A protein surface built largely of β-strands poses an awkward chemical problem: a partner must replace the water on exposed backbone groups while accommodating hydrophobic and charged side chains that lie close together. The target here, a T9SS type A sorting domain-containing protein from Flammeovirga, presented such a surface to an 81-residue minibinder. All complexes were modelled, and the binding outcomes were predicted from those models rather than measured.

Target sequence: MKKYFLLLNVYLCLSIVSFAQDQVDLSDNLKLINGILAINAKSISGEDSFFQLSEKRSKKTVFWEVFREKGTLKRNYAVERLPKGVYNFQFALDGKALYGEVSNVNKDTSLKVYHSADYKRPYFNANLSEDTLSLDGFFAQDEIVEISIKNENEDEDAYNVKVNLDQGKLKTEYILSDLLPGFYVVRAKLKDRTFVRNFNLK

Starting binder: MFDFDLDDDELDELFESMLKILRKNGKLIMGIKIYEEDEDEVFTFFFYIEDAEELEEAFKIFRKLYLNGNADITYEEFSDE

Folding the sequences together gives this model.
Amino acid sequence: MKKYFLLLNVYLCLSIVSFAQDQVDLSDNLKLINGILAINAKSISGEDSFFQLSEKRSKKTVFWEVFREKGTLKRNYAVERLPKGVYNFQFALDGKALYGEVSNVNKDTSLKVYHSADYKRPYFNANLSEDTLSLDGFFAQDEIVEISIKNENEDEDAYNVKVNLDQGKLKTEYILSDLLPGFYVVRAKLKDRTFVRNFNLK
Amino acid sequence: MFDFDLDDDELDELFESMLKILRKNGKLIMGIKIYEEDEDEVFTFFFYIEDAEELEEAFKIFRKLYLNGNADITYEEFSDE
Repeated sequence: MKKYFLLLNVYLCLSIVSFAQDQVDLSDNLKLINGILAINAKSISGEDSFFQLSEKRSKKTVFWEVFREKGTLKRNYAVERLPKGVYNFQFALDGKALYGEVSNVNKDTSLKVYHSADYKRPYFNANLSEDTLSLDGFFAQDEIVEISIKNENEDEDAYNVKVNLDQGKLKTEYILSDLLPGFYVVRAKLKDRTFVRNFNLK
Repeated sequence: MFDFDLDDDELDELFESMLKILRKNGKLIMGIKIYEEDEDEVFTFFFYIEDAEELEEAFKIFRKLYLNGNADITYEEFSDE
């Protein structure tokens, strides 16, 4: 018998045990019932909380909802009505994230929960003091960010650079003394998203 | 989520905006959010839209729910980043 058959049996046993433990956690937080993905949880912080669906193949985000309030969180997503496919989900609550997938194939829906992990919400801030632009950000698992600074009245970027991140952190400054006055857009472009800030250079 | 009431003209403008996205991308995923009054519970129903007739039908459902109750809308806007 091939090694795959033995590994499959171990995998099935782990899935049964994982289902029992996941059911205890999932029965408090996340269930799939009749094509509806139900989240029933309680937010303590009201921070760092969201639900996201992305197409697994294209990695394109198809839905994202941020939760900003403390207390009871009840959300019901009719995932059976999504286009046929497999979707990765991420459910973040109180500094932890739950990862898994939802399938809608041949009008049958299914839910797989993989694991949970610590999560810190990404952010990006831009602050101008005189001619110095200070950038401060956190981009979680990303290793590179592309910083673009552009005058709204021009087609070309005034500044464009790729920055290697240390543990997802960005802290840097740009002296803008040689740039024309006006409205500027600064973009922090990541693999899956872009953060945007505006400033007025006088 | 929007914090202001939309009148009929503003709803028509919203429809036209969604129609432009549909024409540009050939498809649209629309979500109708329904807020339950007795509990702090939200239901989101997805509509996969591939032509203007489907958008019109889905938007009629949203419009009726919005004008008669606590409903809101979400749709795919970030397909190119």

Initially, the binder's second strand paired with the backbone of target Lys74, Asn76 and Ala78. Each variant was made from the incumbent, the best design so far, and compared with it. Throughout, mutated residues belong to the binder and the residues they touch to the target.

Variant I29A/S79D changed first-strand Ile29, which lay against Val62 and Pro83, and loop residue Ser79, which had no stable partner. It was predicted to lower affinity and was dropped. No reliable complex emerged; shortening the isoleucine may have uncovered a hydrophobic patch, although the added charge could also have contributed.

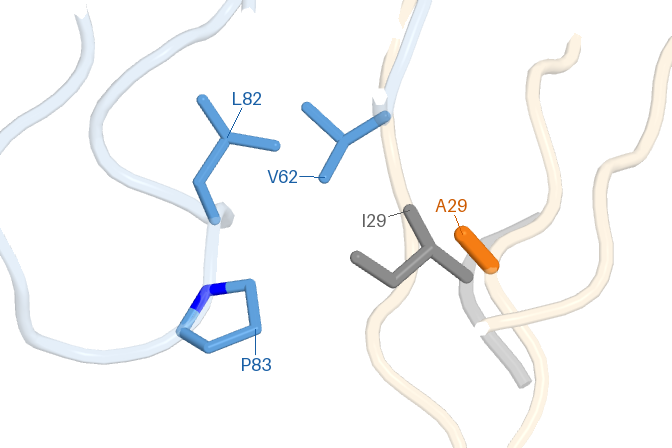
I29A near target Val62, Leu82 and Pro83, with the old side chain gray, the new one orange and target residues blue. Only one of the repeated predictions is pictured each time, with dashes for its possible hydrogen bonds; a bond that most other predictions lack is treated as absent in the text.

T44Y/F45P/Y48V altered the second strand, where Thr44 met Phe63 and Tyr77 and paired with the target backbone, Phe45 touched Ala78, and Tyr48 covered Pro83. Binding was expected to decrease, so the starting design remained. The binder could not be placed confidently. Proline, which lacks an amide hydrogen and distorts strands, was a plausible but untested cause.

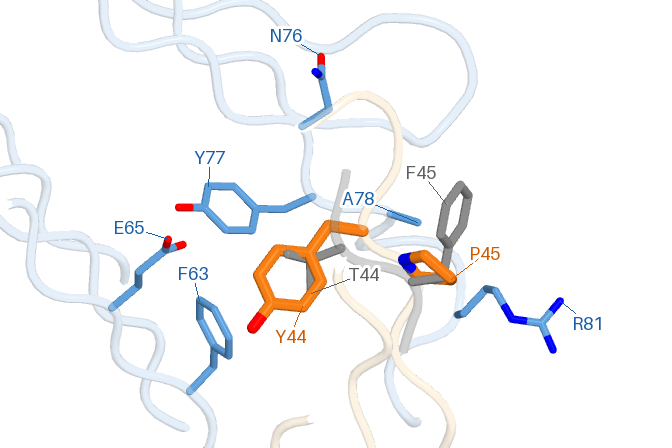
T44Y and F45P near target Phe63, Asn76, Tyr77 and Ala78.

V42S/F45Y/E76Q replaced Val42, which paired with Lys74 and Asn76 and touched Arg75; Phe45, beside Ala78; and third-strand Glu76, salt-bridged to Lys60. Introducing these mutations greatly increased predicted affinity, and the variant became the incumbent. Ser42 kept the backbone pairing, Tyr45 stayed on Ala78, and Gln76 met Val62 and Trp64. The pose shifted, bringing the binder's helix onto target Phe183 and its Phe4 onto Asn200. This wider footprint probably helped, but no single mutation could be credited.

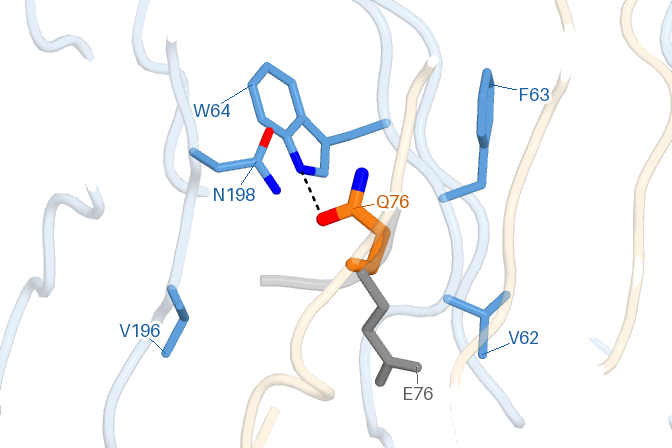
E76Q near target Val62, Phe63 and Trp64.

F43V/F46T shrank two second-strand aromatics: Phe43, against Asn76, and Phe46, among Phe63, Tyr77, Ala78 and Leu82. Predicted affinity went down sharply, and the pair was discarded. No dependable pose remained, perhaps because threonine was too small and polar to fill the hydrophobic space around position 46.

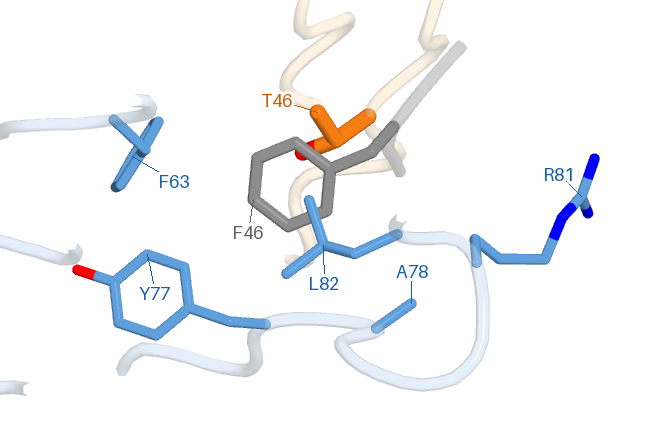
F46T among target Phe63, Tyr77, Ala78 and Leu82.

S17I changed a helix serine that only grazed Glu152, Asn153 and Phe183. In the model it looked like a better binder than the incumbent and replaced it. Ile17 rested against Glu152 and Phe183, suggesting that the larger aliphatic group filled a gap beside the aromatic ring.

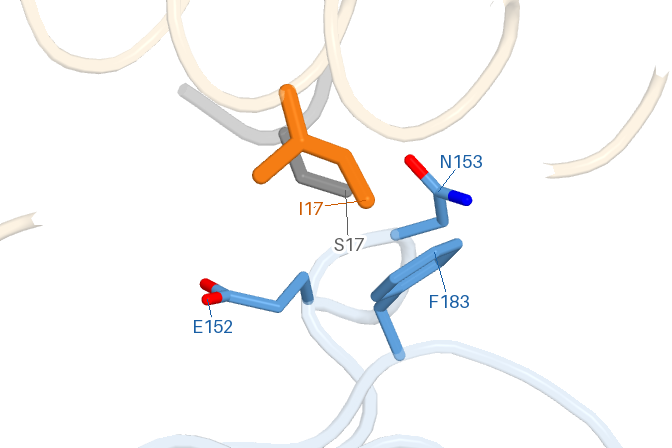
S17I near target Glu152, Asn153 and Phe183.

Y75F removed the hydroxyl of third-strand Tyr75, which hydrogen-bonded to Glu152 and touched Asn198, also through a backbone hydrogen bond. It was predicted to be strongly affinity-lowering and was rejected. Phe75 held no stable contact, and the binder's Met1 and Asp5 also lost partners. The hydroxyl probably helped position the ring in this design.

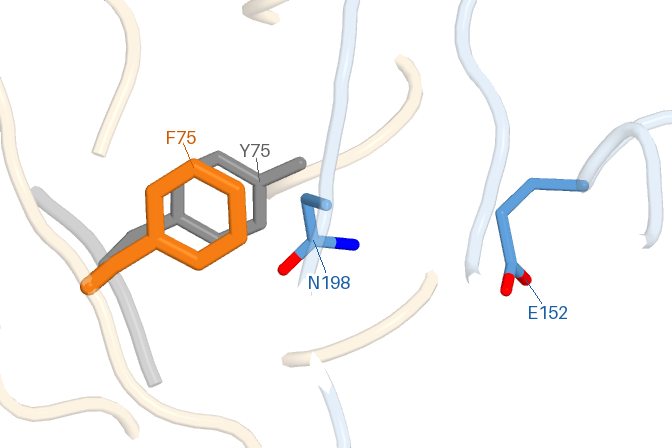
Y75F near target Glu152 and Asn198.

D3Y/I21K/F78L changed loop residue Asp3, which lacked a steady partner; helix residue Ile21, which brushed Glu152; and loop residue Phe78, against Lys60. Binding was expected to increase, and all three were carried forward. Tyr3 lay across Phe183, Asn198, Phe199 and Asn200, hydrogen-bonding to Asn198. Lys21 formed a salt bridge with Glu152, despite the like charge of nearby target Arg187, and Leu78 met Val62. Both added burial and charge pairing could have contributed.

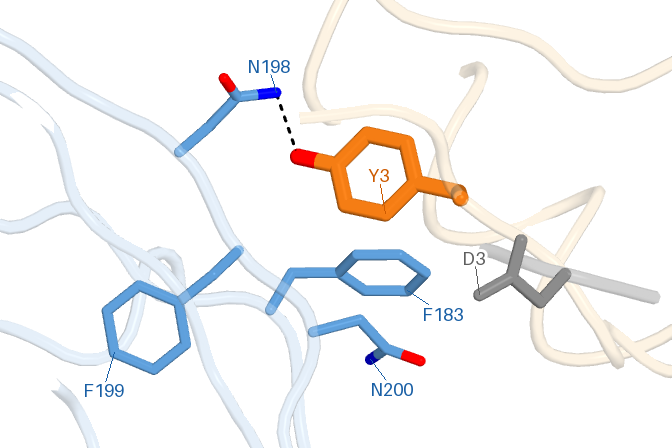
D3Y near target Phe183, Asn198, Phe199 and Asn200.

Y48I replaced the second-strand tyrosine covering Pro83. Introducing it greatly decreased predicted affinity, and the incumbent stood. Ile48 still touched Pro83, while distant hydrogen bonds from the binder's Tyr3 and Gln76 disappeared. Aromatic rings stack well on proline, but the local contacts did not explain so large a loss.

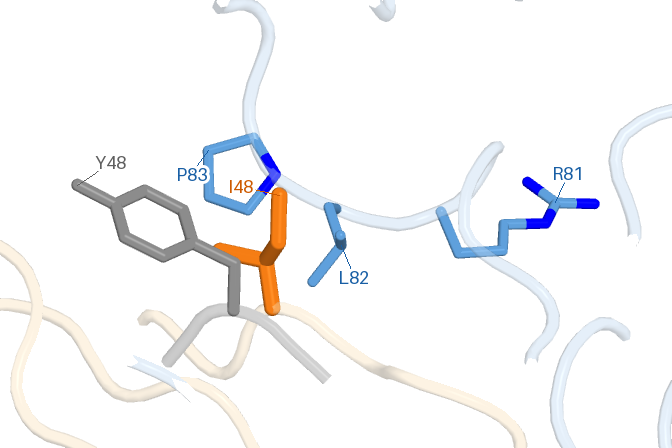
Y48I near target Arg81, Leu82 and Pro83.

L14I exchanged the helix leucine on Phe183 for its isomer. Under this mutation, computed affinity fell steeply, so leucine stayed. Ile14 still reached Phe183, but the binder's Met1 left Asn127 and Leu128. Branching at the β-carbon may have disturbed the helix's fit and, through it, the N-terminus.

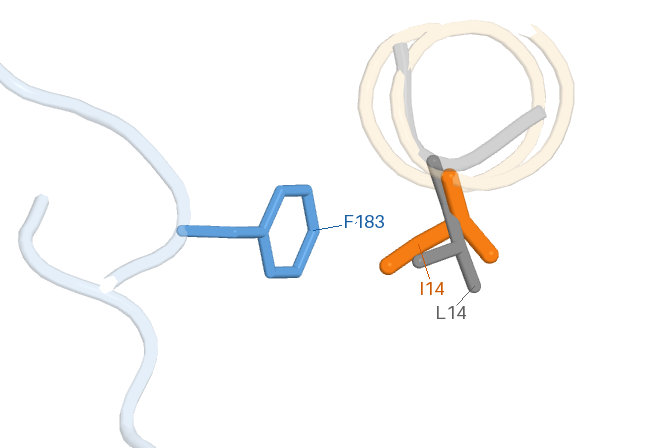
L14I beside target Phe183.

S42N altered the serine whose backbone paired with Lys74 and Asn76. The modelled variant looked neither better nor worse and was not adopted. Asn42 gained contact with Arg75 and kept its bonds to Asn76, but lost the pairing with Lys74, an apparently even trade.

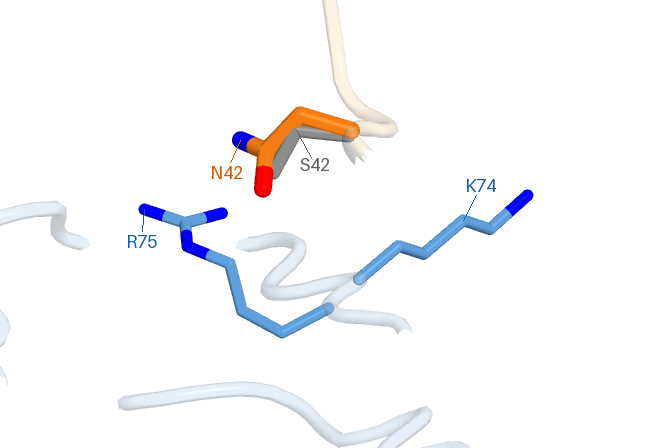
S42N near target Lys74 and Arg75.

L14I/F43I/Y75F changed the residues touching, respectively, Phe183, Asn76, and both Glu152 and Asn198. It was predicted to lower affinity greatly and was set aside. Ile14 stayed on Phe183, Ile43 added Ile36, and Phe75 touched Glu152 without a hydrogen bond. L14I and Y75F had each been damaging alone and probably accounted for the result.

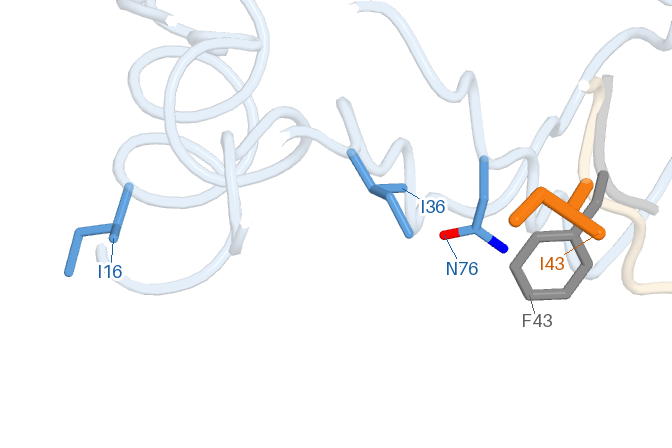
F43I near target Ile16, Ile36 and Asn76.

I29L/F43I modified Ile29, on Val62 and Pro83, and Phe43, on Asn76. Binding was expected to stay level, and the incumbent was retained. Leu29 kept only Val62, whereas Ile43 touched both Ile36 and Asn76. Either both positions tolerated other sizeable hydrophobes, or a loss and a gain cancelled.

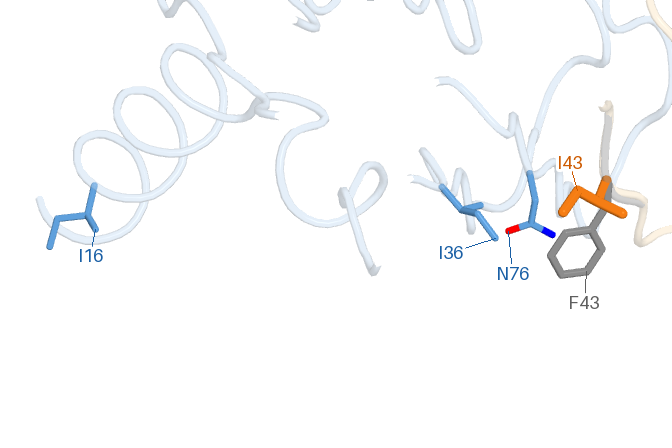
F43I, made with I29L, near target Ile16, Ile36 and Asn76.

Y3F/E10F/E36A replaced Tyr3, which spanned Phe183 and Asn198 to Asn200; helix residue Glu10, which touched Phe183 and formed a salt bridge with Lys202; and Glu36, in a loop without stable contacts. These mutations greatly decreased predicted affinity and were abandoned. The pose shifted, Phe3 lost its hold, Phe10 scarcely reached Phe183, and Ala36 remained unengaged. Removing the hydroxyl and the Glu10 carboxylate together may have released the N-terminal region.

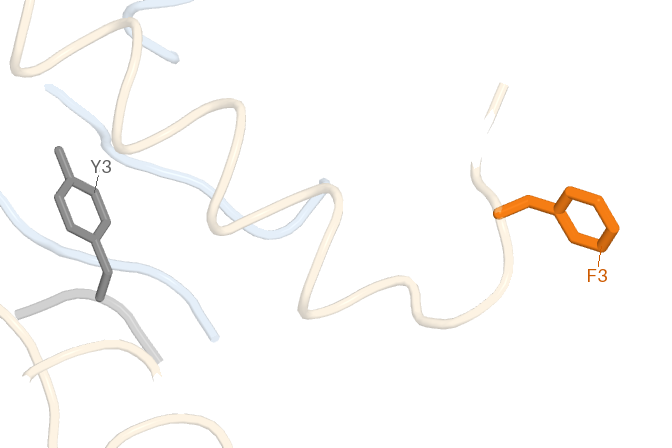
Y3F, with no target residue close enough to be drawn.

I29L/Y75F altered the isoleucine on Val62 and Pro83 and the tyrosine bridging Glu152 and Asn198. Predicted affinity went down, and neither mutation was kept. Leu29 gave up Pro83, and Phe75 only skimmed Asn198. The missing bond to Glu152 was the likelier cause, since I29L had appeared in a neutral variant.

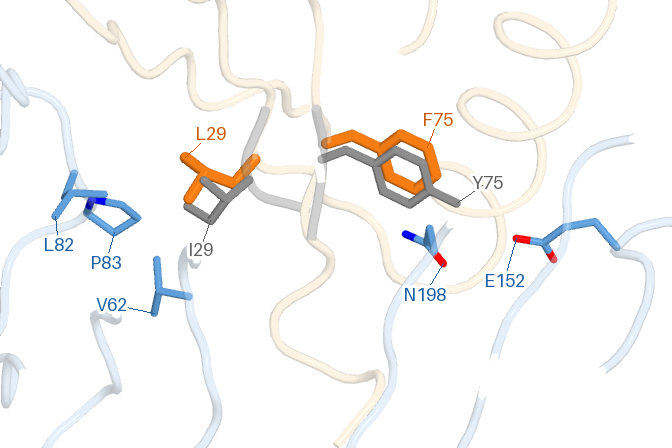
I29L and Y75F near target Val62, Pro83, Glu152 and Asn198.

Q76V/E77V replaced Gln76, which touched Thr61 and Val62 and hydrogen-bonded to Trp64 and the Val196 backbone, and loop residue Glu77, which grazed Val196. The modelled variant looked like a better binder and became the incumbent. Val76 touched only Val62 and Val77 had no steady partner, while the binder's Phe46 gained Arg81 and its Leu78 gained Lys60. The glutamine's hydrogen bonds thus seemed dispensable; valine's preference for strands may have helped, but the contacts gave no clear explanation.

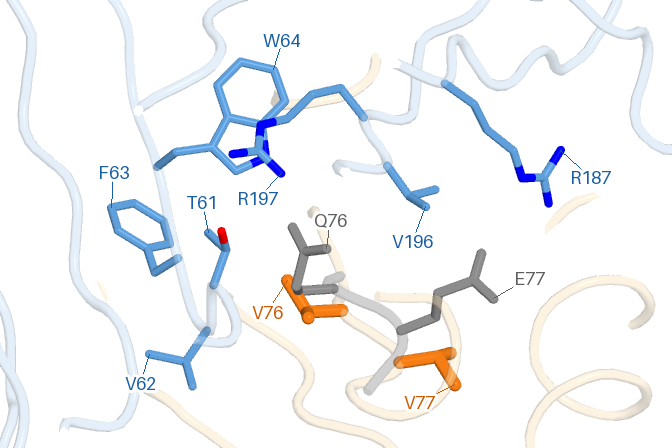
Q76V and E77V near target Thr61, Val62, Trp64 and Val196.

G31A/Y48I/Y75F changed first-strand Gly31, which had no stable contact; Tyr48, on Pro83; and Tyr75, bonded to Glu152 and Asn198. It was predicted to preserve affinity and was not carried forward. Ala31 reached Phe63, Ile48 stayed on Pro83, and Phe75 barely met Asn198, which gained hydrogen bonds from the binder's Met1 and Thr74. Because Y48I and Y75F had each been costly alone, these new contacts or the changed incumbent may have compensated.

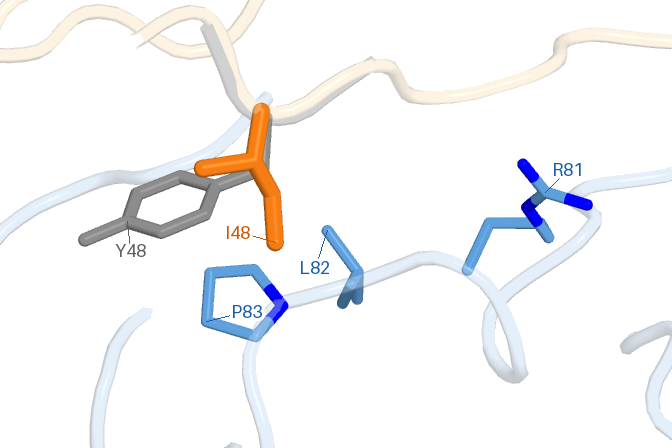
Y48I near target Arg81, Leu82 and Pro83.

D9K/E16Q/D40G changed two helix residues without steady contacts and loop residue Asp40, which touched Thr72 and made backbone hydrogen bonds with Lys74 and Arg75. Binding was expected to remain level, so the incumbent stayed. Lys9 and Gln16 found no partners, and Gly40 kept only the Arg75 bond, suggesting that these peripheral positions mattered little.

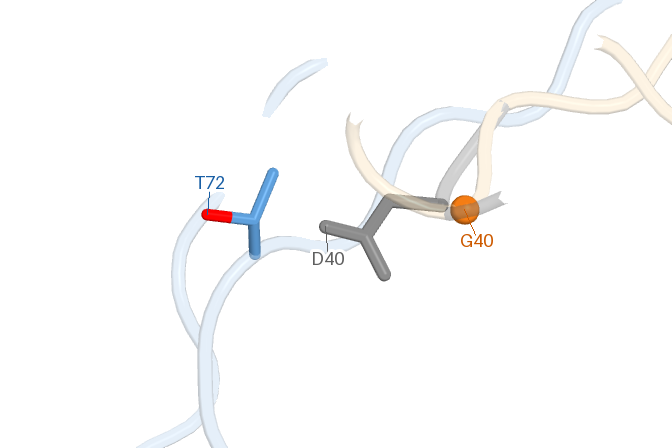
D40G near target Thr72.

The best design was therefore the Q76V/E77V variant, which carried D3Y/S17I/I21K/V42S/F45Y/E76V/E77V/F78L relative to the start. It was predicted to bind far better than the starting design, with a confidently modelled interface.

Final binder: MFYFDLDDDELDELFEIMLKKLRKNGKLIMGIKIYEEDEDESFTYFFYIEDAEELEEAFKIFRKLYLNGNADITYVVLSDE

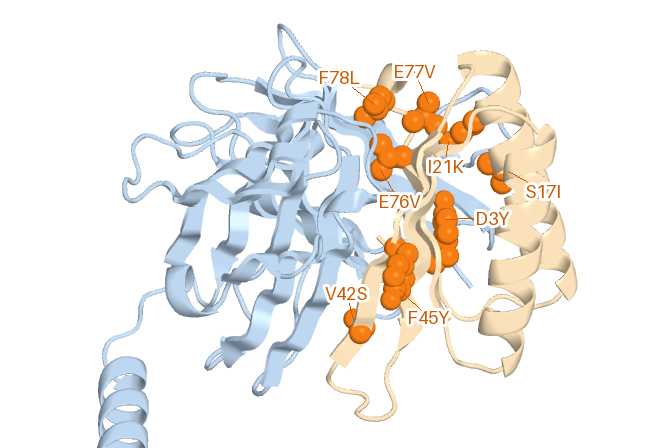
The final complex, with the target pale blue, the binder pale orange and side chains that differ from the start as orange spheres.

Overall, the predictions favored a binder that held two regions of the target. At one, binder positions 40 to 44 paired with the backbone from Lys74 to Ala78, the aromatic Phe46 sat among Phe63, Tyr77 and Leu82, and sizeable hydrophobes at 29 and 48 covered Val62 and Pro83. At the other, the binder's Leu14, Ile17 and Tyr3 surrounded target Phe183, supported by polar links from Tyr3 to Asn198, Glu10 to Lys202, and Lys21 and Tyr75 to Glu152. Binder position 42 accepted serine or asparagine, 43 accepted isoleucine in one combination, and 76 did well with valine.

The predictions discouraged variants that put proline in the pairing strand, shrank the hydrophobes at 29 or 46, introduced β-branching at 14, or removed the polar groups at 3 and 10, although of these only the change at 14 was tested alone. Tyrosine was the safer choice at 48 and 75, where replacements were tolerated only once, together and alongside Ala31.